The starting design was a 93-residue helical minibinder set against a DNA-binding MarR family transcriptional regulator from Rhizobium. All structures and binding outcomes described here were computed, and none came from an assay.

Target sequence: MSTQTQETMKAAKKVASFIEEFRKLNAEMQAQQMAIFLAVAAKPDLTVTDIANATGHSTSSVSRNIAALGKTHRKGLPGLDILVAVEDPIDRRNKRIRMTPKGARVMAALEALI

Starting design: GIKELLLYVLNSPAEFNEEDEKAFDELVKLIKANPELKKKFKEIAKYMEQDDDKMFKKKFREFMAALGIDDKEADAYYDSFLVQFIGMADDMN

This is the structural model for those sequences.
Amino acid sequence: MSTQTQETMKAAKKVASFIEEFRKLNAEMQAQQMAIFLAVAAKPDLTVTDIANATGHSTSSVSRNIAALGKTHRKGLPGLDILVAVEDPIDRRNKRIRMTPKGARVMAALEALI
Amino acid sequence: GIKELLLYVLNSPAEFNEEDEKAFDELVKLIKANPELKKKFKEIAKYMEQDDDKMFKKKFREFMAALGIDDKEADAYYDSFLVQFIGMADDMN
Repeated sequence: MSTQTQETMKAAKKVASFIEEFRKLNAEMQAQQMAIFLAVAAKPDLTVTDIANATGHSTSSVSRNIAALGKTHRKGLPGLDILVAVEDPIDRRNKRIRMTPKGARVMAALEALI
Repeated sequence: GIKELLLYVLNSPAEFNEEDEKAFDELVKLIKANPELKKKFKEIAKYMEQDDDKMFKKKFREFMAALGIDDKEADAYYDSFLVQFIGMADDMN
């Protein structure tokens, strides 16, 4: 029979609370989606390729998940609206990924749990 | 043509206005009506589903080359293409 310390129990509950904040957005939130969001929160203005490199996922998988986390530009295809692509003001061929206002509120809720 | 329309869409801001939406819809219509471009677009989608980044980018370059866009210019649009591709693929059904 293993015994856990009080510190281990508190840490597990805290980590679970971070996961639950994401699950409030989508009960089926995927780990890759959490990682992508946090990569953008940690370093603004990443491209899709930068995020793929930072998270270790393919560019196509990251592209699909950014669409799922974004607000669709097409009718009938809503996303969670926590990320948005914006054009680079110097070269519009480059798209950068940022948090939306809703995304910033999600990150603020996560920060309050630290 | 199709090249100019594609580049217009790839240069559009992430939040499409009504004009951007019309351009996007027309672009998809023109690709669907062109058997060669439709086939090449489906090859891109195939490798996206396989999570094969190397082949995905290669097929993206071939699609762009069919429109007269060399690899250097195509690569400059790659990040914008990644942002727009899911919506295009959904409409190509």

Binder helix 5 supplied much of the interface. Its Leu82 rested on target Val48 and Thr59, Val83 on target Ala85 and Lys95, and Ile86 on target Arg64 and Ala67. Around them, binder aspartates met the target's serines, threonines and arginines, while the end of helix 1 hydrogen-bonded through its backbone to target Arg92 and Lys95.

Each candidate carried replacements in the binder and was compared with the parent sequence, the best design up to that point. Replacements were carried forward only where stated.

## Candidate 1

In p.Phe16Tyr/p.Glu21Ala/p.Asp91Ala, only Asp91 of helix 5 had held a firm contact, a salt bridge to target Arg74. Loop residue Phe16 and Glu21 of helix 2 had grazed target His73. The combination was predicted to be tolerated. Tyr16 brushed target Lys71 and neither alanine engaged the target, suggesting that this bridge was dispensable.

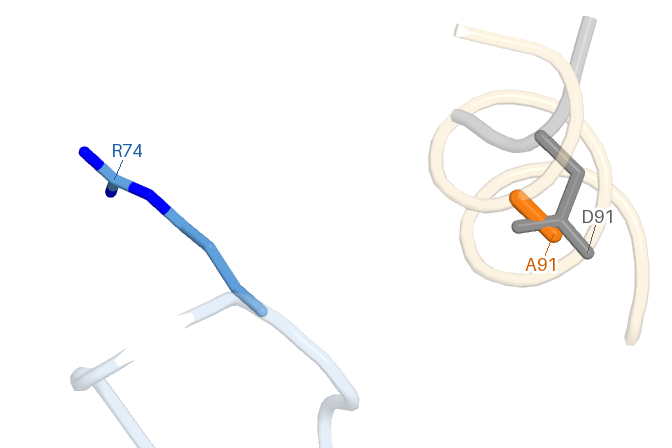
The p.Asp91Ala replacement beside target Arg74, with the old side chain gray, the new one orange and target residues blue. In every panel, a dashed line is a polar contact in that particular model; the text goes by what most predictions agree on, which may be fewer bonds.

## Candidate 2

Loop residue Asp51, changed by p.Asp51Leu, had hydrogen-bonded to target Ser58 and Ser60 and paired with target Arg64. Predicted stability was essentially unchanged. Leucine only skimmed the serines, but binder Phe56 settled against target Ser60, possibly offsetting the lost polar contacts.

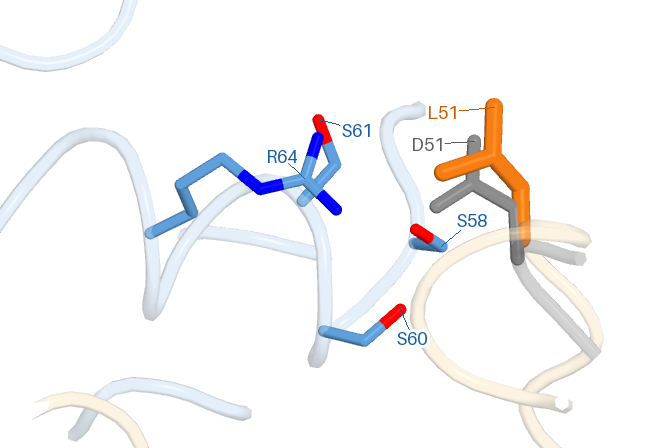
The p.Asp51Leu site with target Ser58, Ser60, Ser61 and Arg64.

## Candidate 3

Before p.Ala14Val/p.Gly87Lys, loop residue Ala14 had rested on target Ala85, and Gly87 of helix 5 had grazed target His73 and Arg74. The pair was predicted to be neutral. Valine also reached target Lys95, apparently to little effect, while the new lysine found no lasting partner.

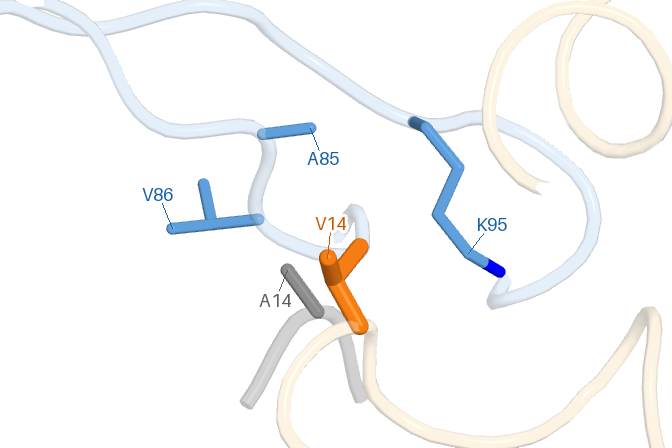
The p.Ala14Val site with target Ala85, Val86 and Lys95.

## Candidate 4

The replacement p.Ile86Pro removed a helix 5 side chain that had lain against target Arg64 and Ala67. It was predicted to stabilize the complex greatly and entered the parent sequence.

Proline kept only the Ala67 contact. Binder Asp79 gained a hydrogen bond to the backbone of target Thr49, although other contacts lapsed, including binder Asp25's bridge to target Arg74. Proline restricts the backbone and often bends a helix, so it may have seated helix 5 better; the contacts alone did not explain so large a gain.

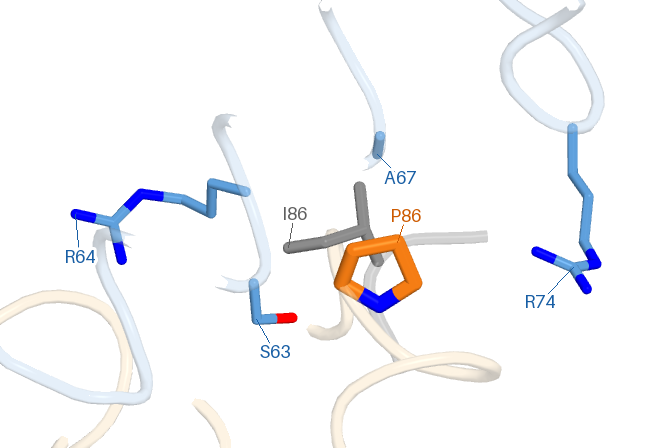
The p.Ile86Pro site with target Ser63, Arg64, Ala67 and Arg74.

## Candidate 5

Neither helix 5 residue altered by p.Lys72Glu/p.Gly87Phe had made steady contact with the target. The pair was predicted to be advantageous and was retained. Phe87 lay against target Arg64, Ala67 and His73, while Glu72 remained unengaged. Added packing, the loss of a flexible glycine, or a charge better suited to this basic surface could each have contributed.

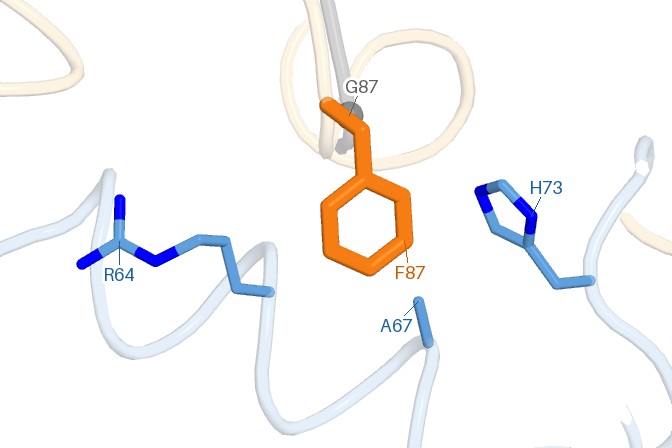
The p.Gly87Phe site with target Arg64, Ala67 and His73.

## Candidate 6

In p.Asp53Asn/p.Ala76Gly, Asp53 of helix 4 had touched target Ser58 and hydrogen-bonded to target Thr59, and Ala76 of helix 5 had leaned on target Arg93. Severe destabilization was predicted. Asparagine preserved the local contacts, but glycine scarcely reached Arg93, and binder Asp79 and Asp51 lost their bonds to target Thr49 and Arg64, respectively. A loosened helix or the missing charge may have been responsible.

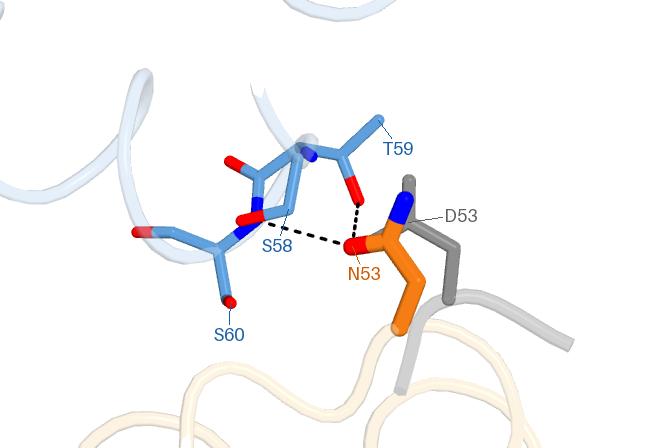
The p.Asp53Asn site with target Ser58, Thr59 and Ser60.

## Candidate 7

The replacement p.Asn17Asp added charge at a loop position with no steady target partner. It was predicted to be damaging. Aspartate also stayed clear, but neighboring Phe16 left target Arg74, and binder Asp79 lost its bond to the backbone of target Thr49. The effect was presumably indirect, perhaps through loop shape.

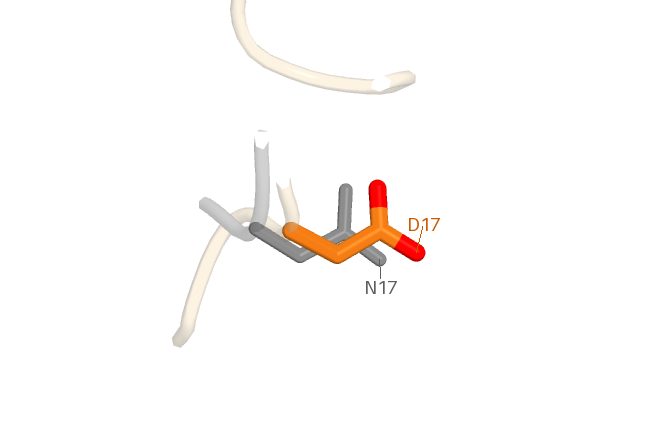
The p.Asn17Asp site, with the old binder laid onto the new pose and no target residue near enough to draw.

## Candidate 8

Within helix 5, p.Ala76Ser/p.Gln84Tyr changed the alanine against target Arg93 and a glutamine whose backbone bonded to target Arg74. Together they were predicted to destabilize the complex. Ser76 hydrogen-bonded to target Arg93 and Tyr84 met target Lys95, but binder Asp79 and Ser80 lost bonds to the target backbone. The new contacts may have come at the expense of the helix's seating.

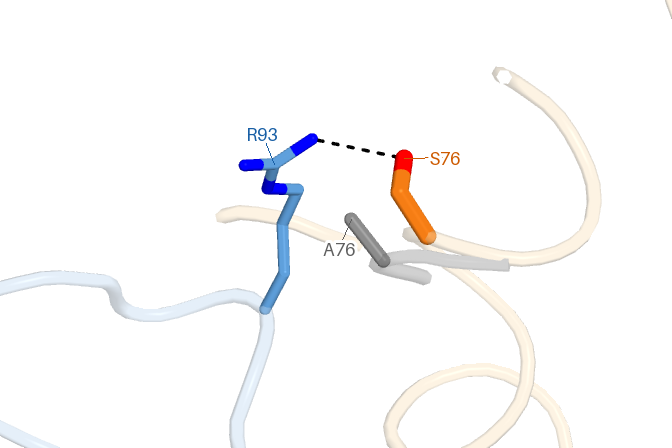
The p.Ala76Ser site with target Arg93.

## Candidate 9

Before p.Phe16Ala/p.Phe85Val/p.Asp91Pro, Phe16 and Asp91 had both engaged target Arg74, while Phe85 of helix 5 had no steady partner. The set was predicted to be damaging. Both Arg74 contacts disappeared, and Val85 only brushed target Ser63. Since alanine had been tolerated at position 91, distortion by proline or the loss of aromatic bulk seemed likelier causes than the broken salt bridge.

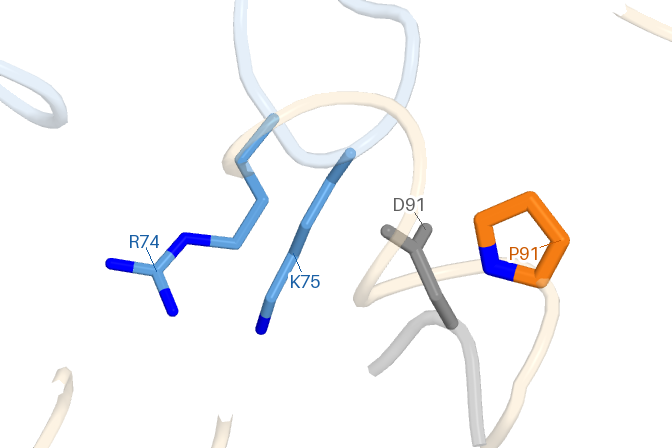
The p.Asp91Pro site with target Arg74 and Lys75.

## Candidate 10

In p.Pro13Gln/p.Phe16Asp/p.Met48Phe, loop residue Pro13 had grazed target Glu87, Phe16 had rested on target Arg74, and Met48 of helix 3 on target Ser60. This candidate was predicted to stabilize the complex and became the parent sequence.

Gln13 hydrogen-bonded to target Glu87, Asp16 formed a salt bridge with target Lys71, and Phe48 spread across target Ser60, Ser63 and Arg64. Polar pairing and the ring's broad face plausibly outweighed contacts lost at target Lys95, though no replacement could be credited alone.

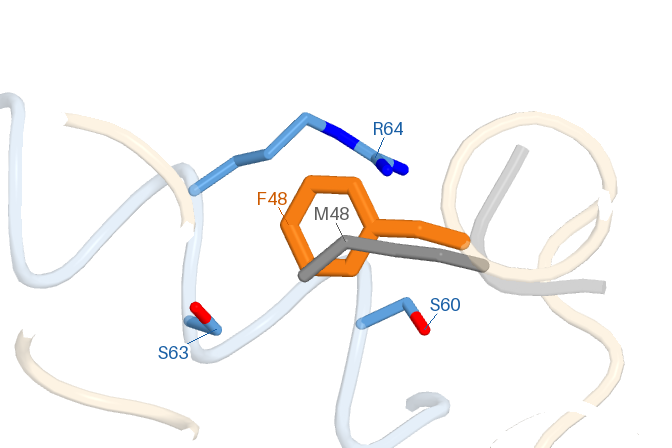
The p.Met48Phe site with target Ser60, Ser63 and Arg64.

## Candidate 11

The set p.Lys22Glu/p.Asp79Asn/p.Phe87Ala altered an unengaged helix 2 lysine, the aspartate bonded to target Val48 and Thr49, and the ring covering target Ala67, His73 and Leu77. It was predicted to be tolerated. Asn79 kept the Thr49 bonds and added one to target Asn94, while Ala87 made almost no contact. Either the ring was dispensable or the other replacements compensated.

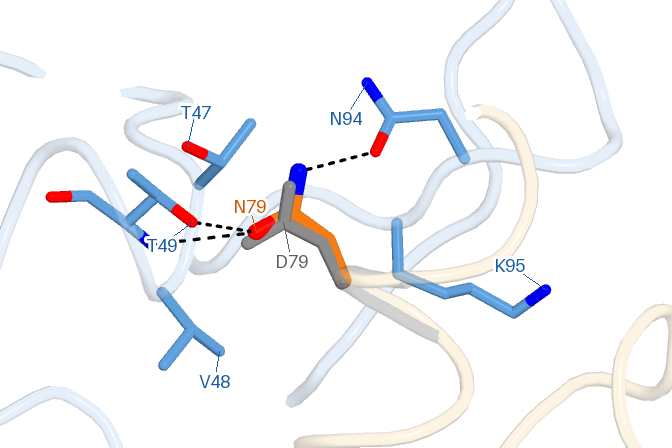
The p.Asp79Asn site with target Thr47, Val48, Thr49 and Asn94.

## Candidate 12

Asn11 of helix 1, changed by p.Asn11Thr, had skimmed target Arg92, Arg93 and Lys95. No appreciable change in stability was predicted. The backbones of Thr11 and binder Ser12 bonded to target Lys95 as binder Leu10 let go, apparently an even exchange.

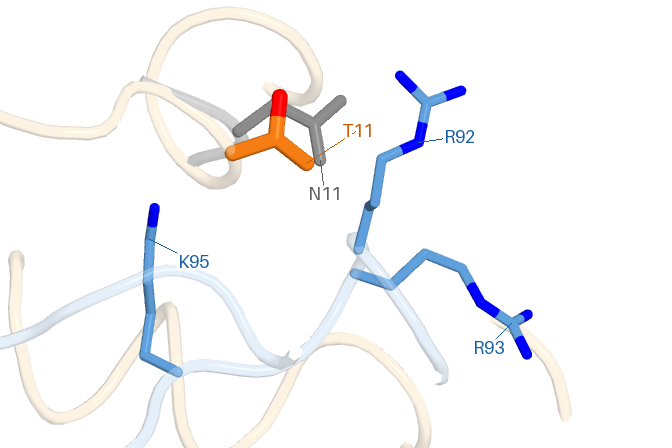
The p.Asn11Thr site with target Arg92, Arg93 and Lys95.

## Candidate 13

With p.Asn11Asp/p.Ala76Gly/p.Tyr77Asp, the same asparagine changed alongside two helix 5 residues that had pressed against target Arg93. The result was predicted to be damaging. Asp11 bonded through its backbone to target Lys95 and Asp77 formed a salt bridge with Arg93, but Gly76 nearly lost contact. Complementary charge seemingly could not repay reduced packing or helix stability.

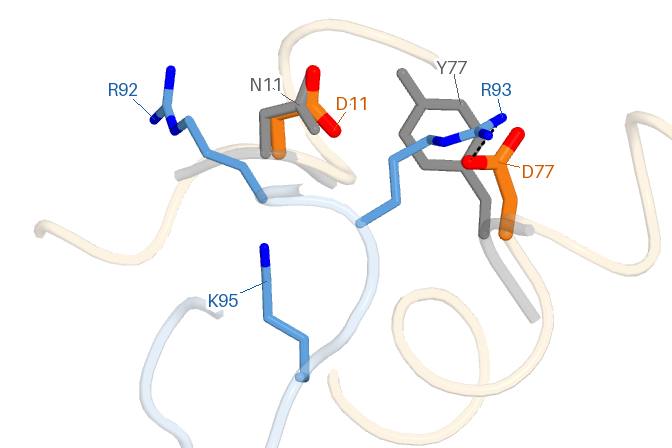
The p.Asn11Asp/p.Tyr77Asp sites with target Arg92, Arg93 and Lys95.

## Candidate 14

In p.Asn11Thr/p.Tyr47Glu/p.Leu82Lys, Asn11 had skimmed the target's Arg92 loop, Tyr47 of helix 3 had grazed target Ser60, and Leu82 had nestled among target Val48, Thr59 and Ser63. The set was predicted to destabilize the complex severely.

Lys82 hydrogen-bonded to target Thr59 and Ser60, Glu47 had no partner, and Thr11 lay on target Arg92 and Arg93. Because Thr11 alone had been tolerated, the likeliest cost was a charge placed against nonpolar target Val48, although Glu47 could not be excluded.

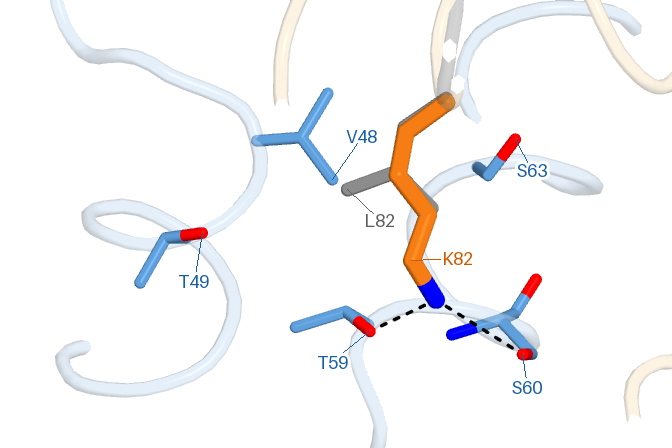
The p.Leu82Lys site with target Val48, Thr59, Ser60 and Ser63.

## Candidate 15

The replacement p.Glu21Val removed a glutamate that by then held target Arg74 through a salt bridge and a backbone hydrogen bond. It was predicted to be tolerated. Valine kept only the packing, suggesting that the polar contacts had added little.

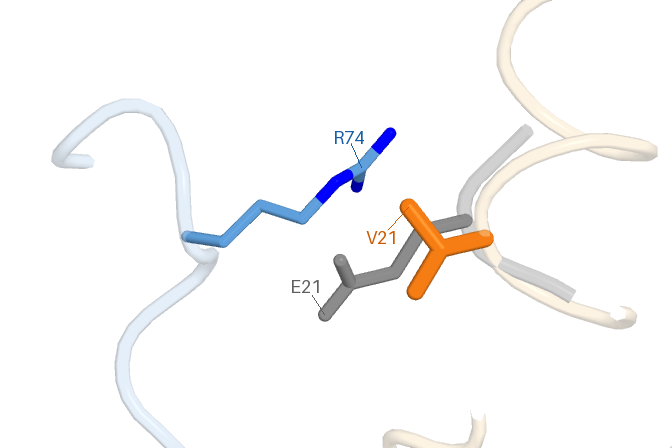
The p.Glu21Val site with target Arg74.

## Candidate 16

The loop residues changed in p.Gln13Tyr/p.Asp16Gln had paired with target Glu87 and Lys71, respectively. The predicted effect was neutral. Tyrosine reproduced the hydrogen bond and packing at Glu87, whereas Gln16 disengaged, so the Lys71 bridge appeared inessential.

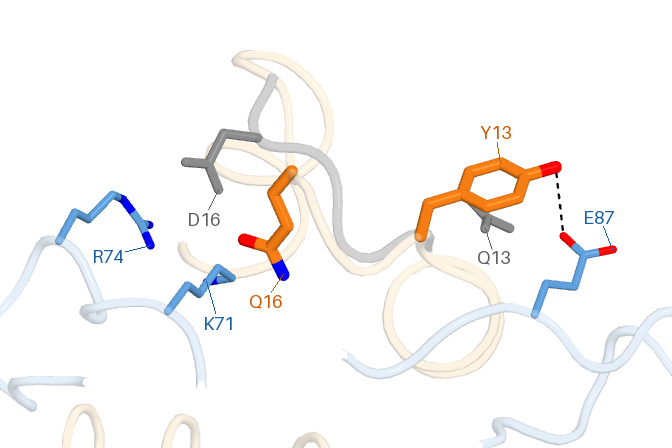
The p.Gln13Tyr/p.Asp16Gln sites with target Lys71, Arg74 and Glu87.

## Candidate 17

Along helix 5, p.Tyr78Ser/p.Asp79His/p.Asp90Val replaced a tyrosine grazing target Thr49 and Thr59, the aspartate bonded to target Val48 and Thr49, and another resting on target Leu77. The combination was predicted to be highly damaging. His79 still touched target Thr47 but made none of those hydrogen bonds; Ser78 disengaged and Val90 kept its contact. The lost bonds were a plausible cause, though removing the tyrosine might also have weakened the fold.

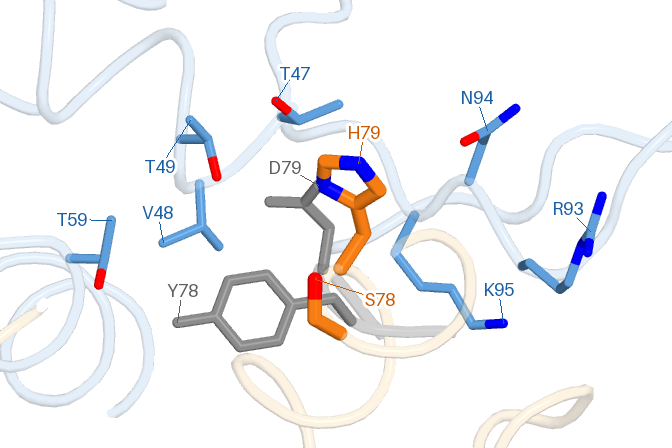
The p.Tyr78Ser/p.Asp79His sites with target Thr47, Val48, Thr49 and Thr59.

## The resulting design

Candidate 10 was the best overall, predicted to form a far more stable complex than the starting design. It carried p.Pro13Gln/p.Phe16Asp/p.Met48Phe/p.Lys72Glu/p.Ile86Pro/p.Gly87Phe.

Final sequence: GIKELLLYVLNSQAEDNEEDEKAFDELVKLIKANPELKKKFKEIAKYFEQDDDKMFKKKFREFMAALGIDDEEADAYYDSFLVQFPFMADDMN

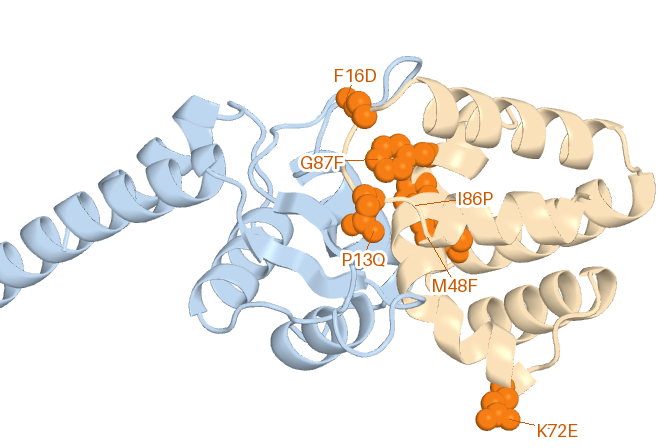
The final complex, with the target pale blue, the binder pale orange and side chains that differ from the start as orange spheres.

The predictions favored an interface carried by binder helix 5. Proline at 86, against target Ser63 and Ala67, was the only gain traced to a single replacement. Grouped replacements pointed less certainly to nonpolar leucine at 82 against target Val48, a compact hydrogen-bonding aspartate or asparagine at 79 facing target Thr49, and alanine at 76 beside target Arg93. Elsewhere, the favored binder had phenylalanine at 48 across target Ser60 to Arg64, aspartate at 53 by target Thr59, and a hydrogen-bond donor at 13 for target Glu87.

Individual salt bridges from binder positions 16, 21, 51 and 91 appeared negotiable, as did the ring at 87. The predictions disfavored aspartate at 17 and combinations that put glycine or serine at 76, lysine at 82 or histidine at 79. Although the target surface was rich in basic residues, they seemed to reward a well-seated helix more than additional charge pairs.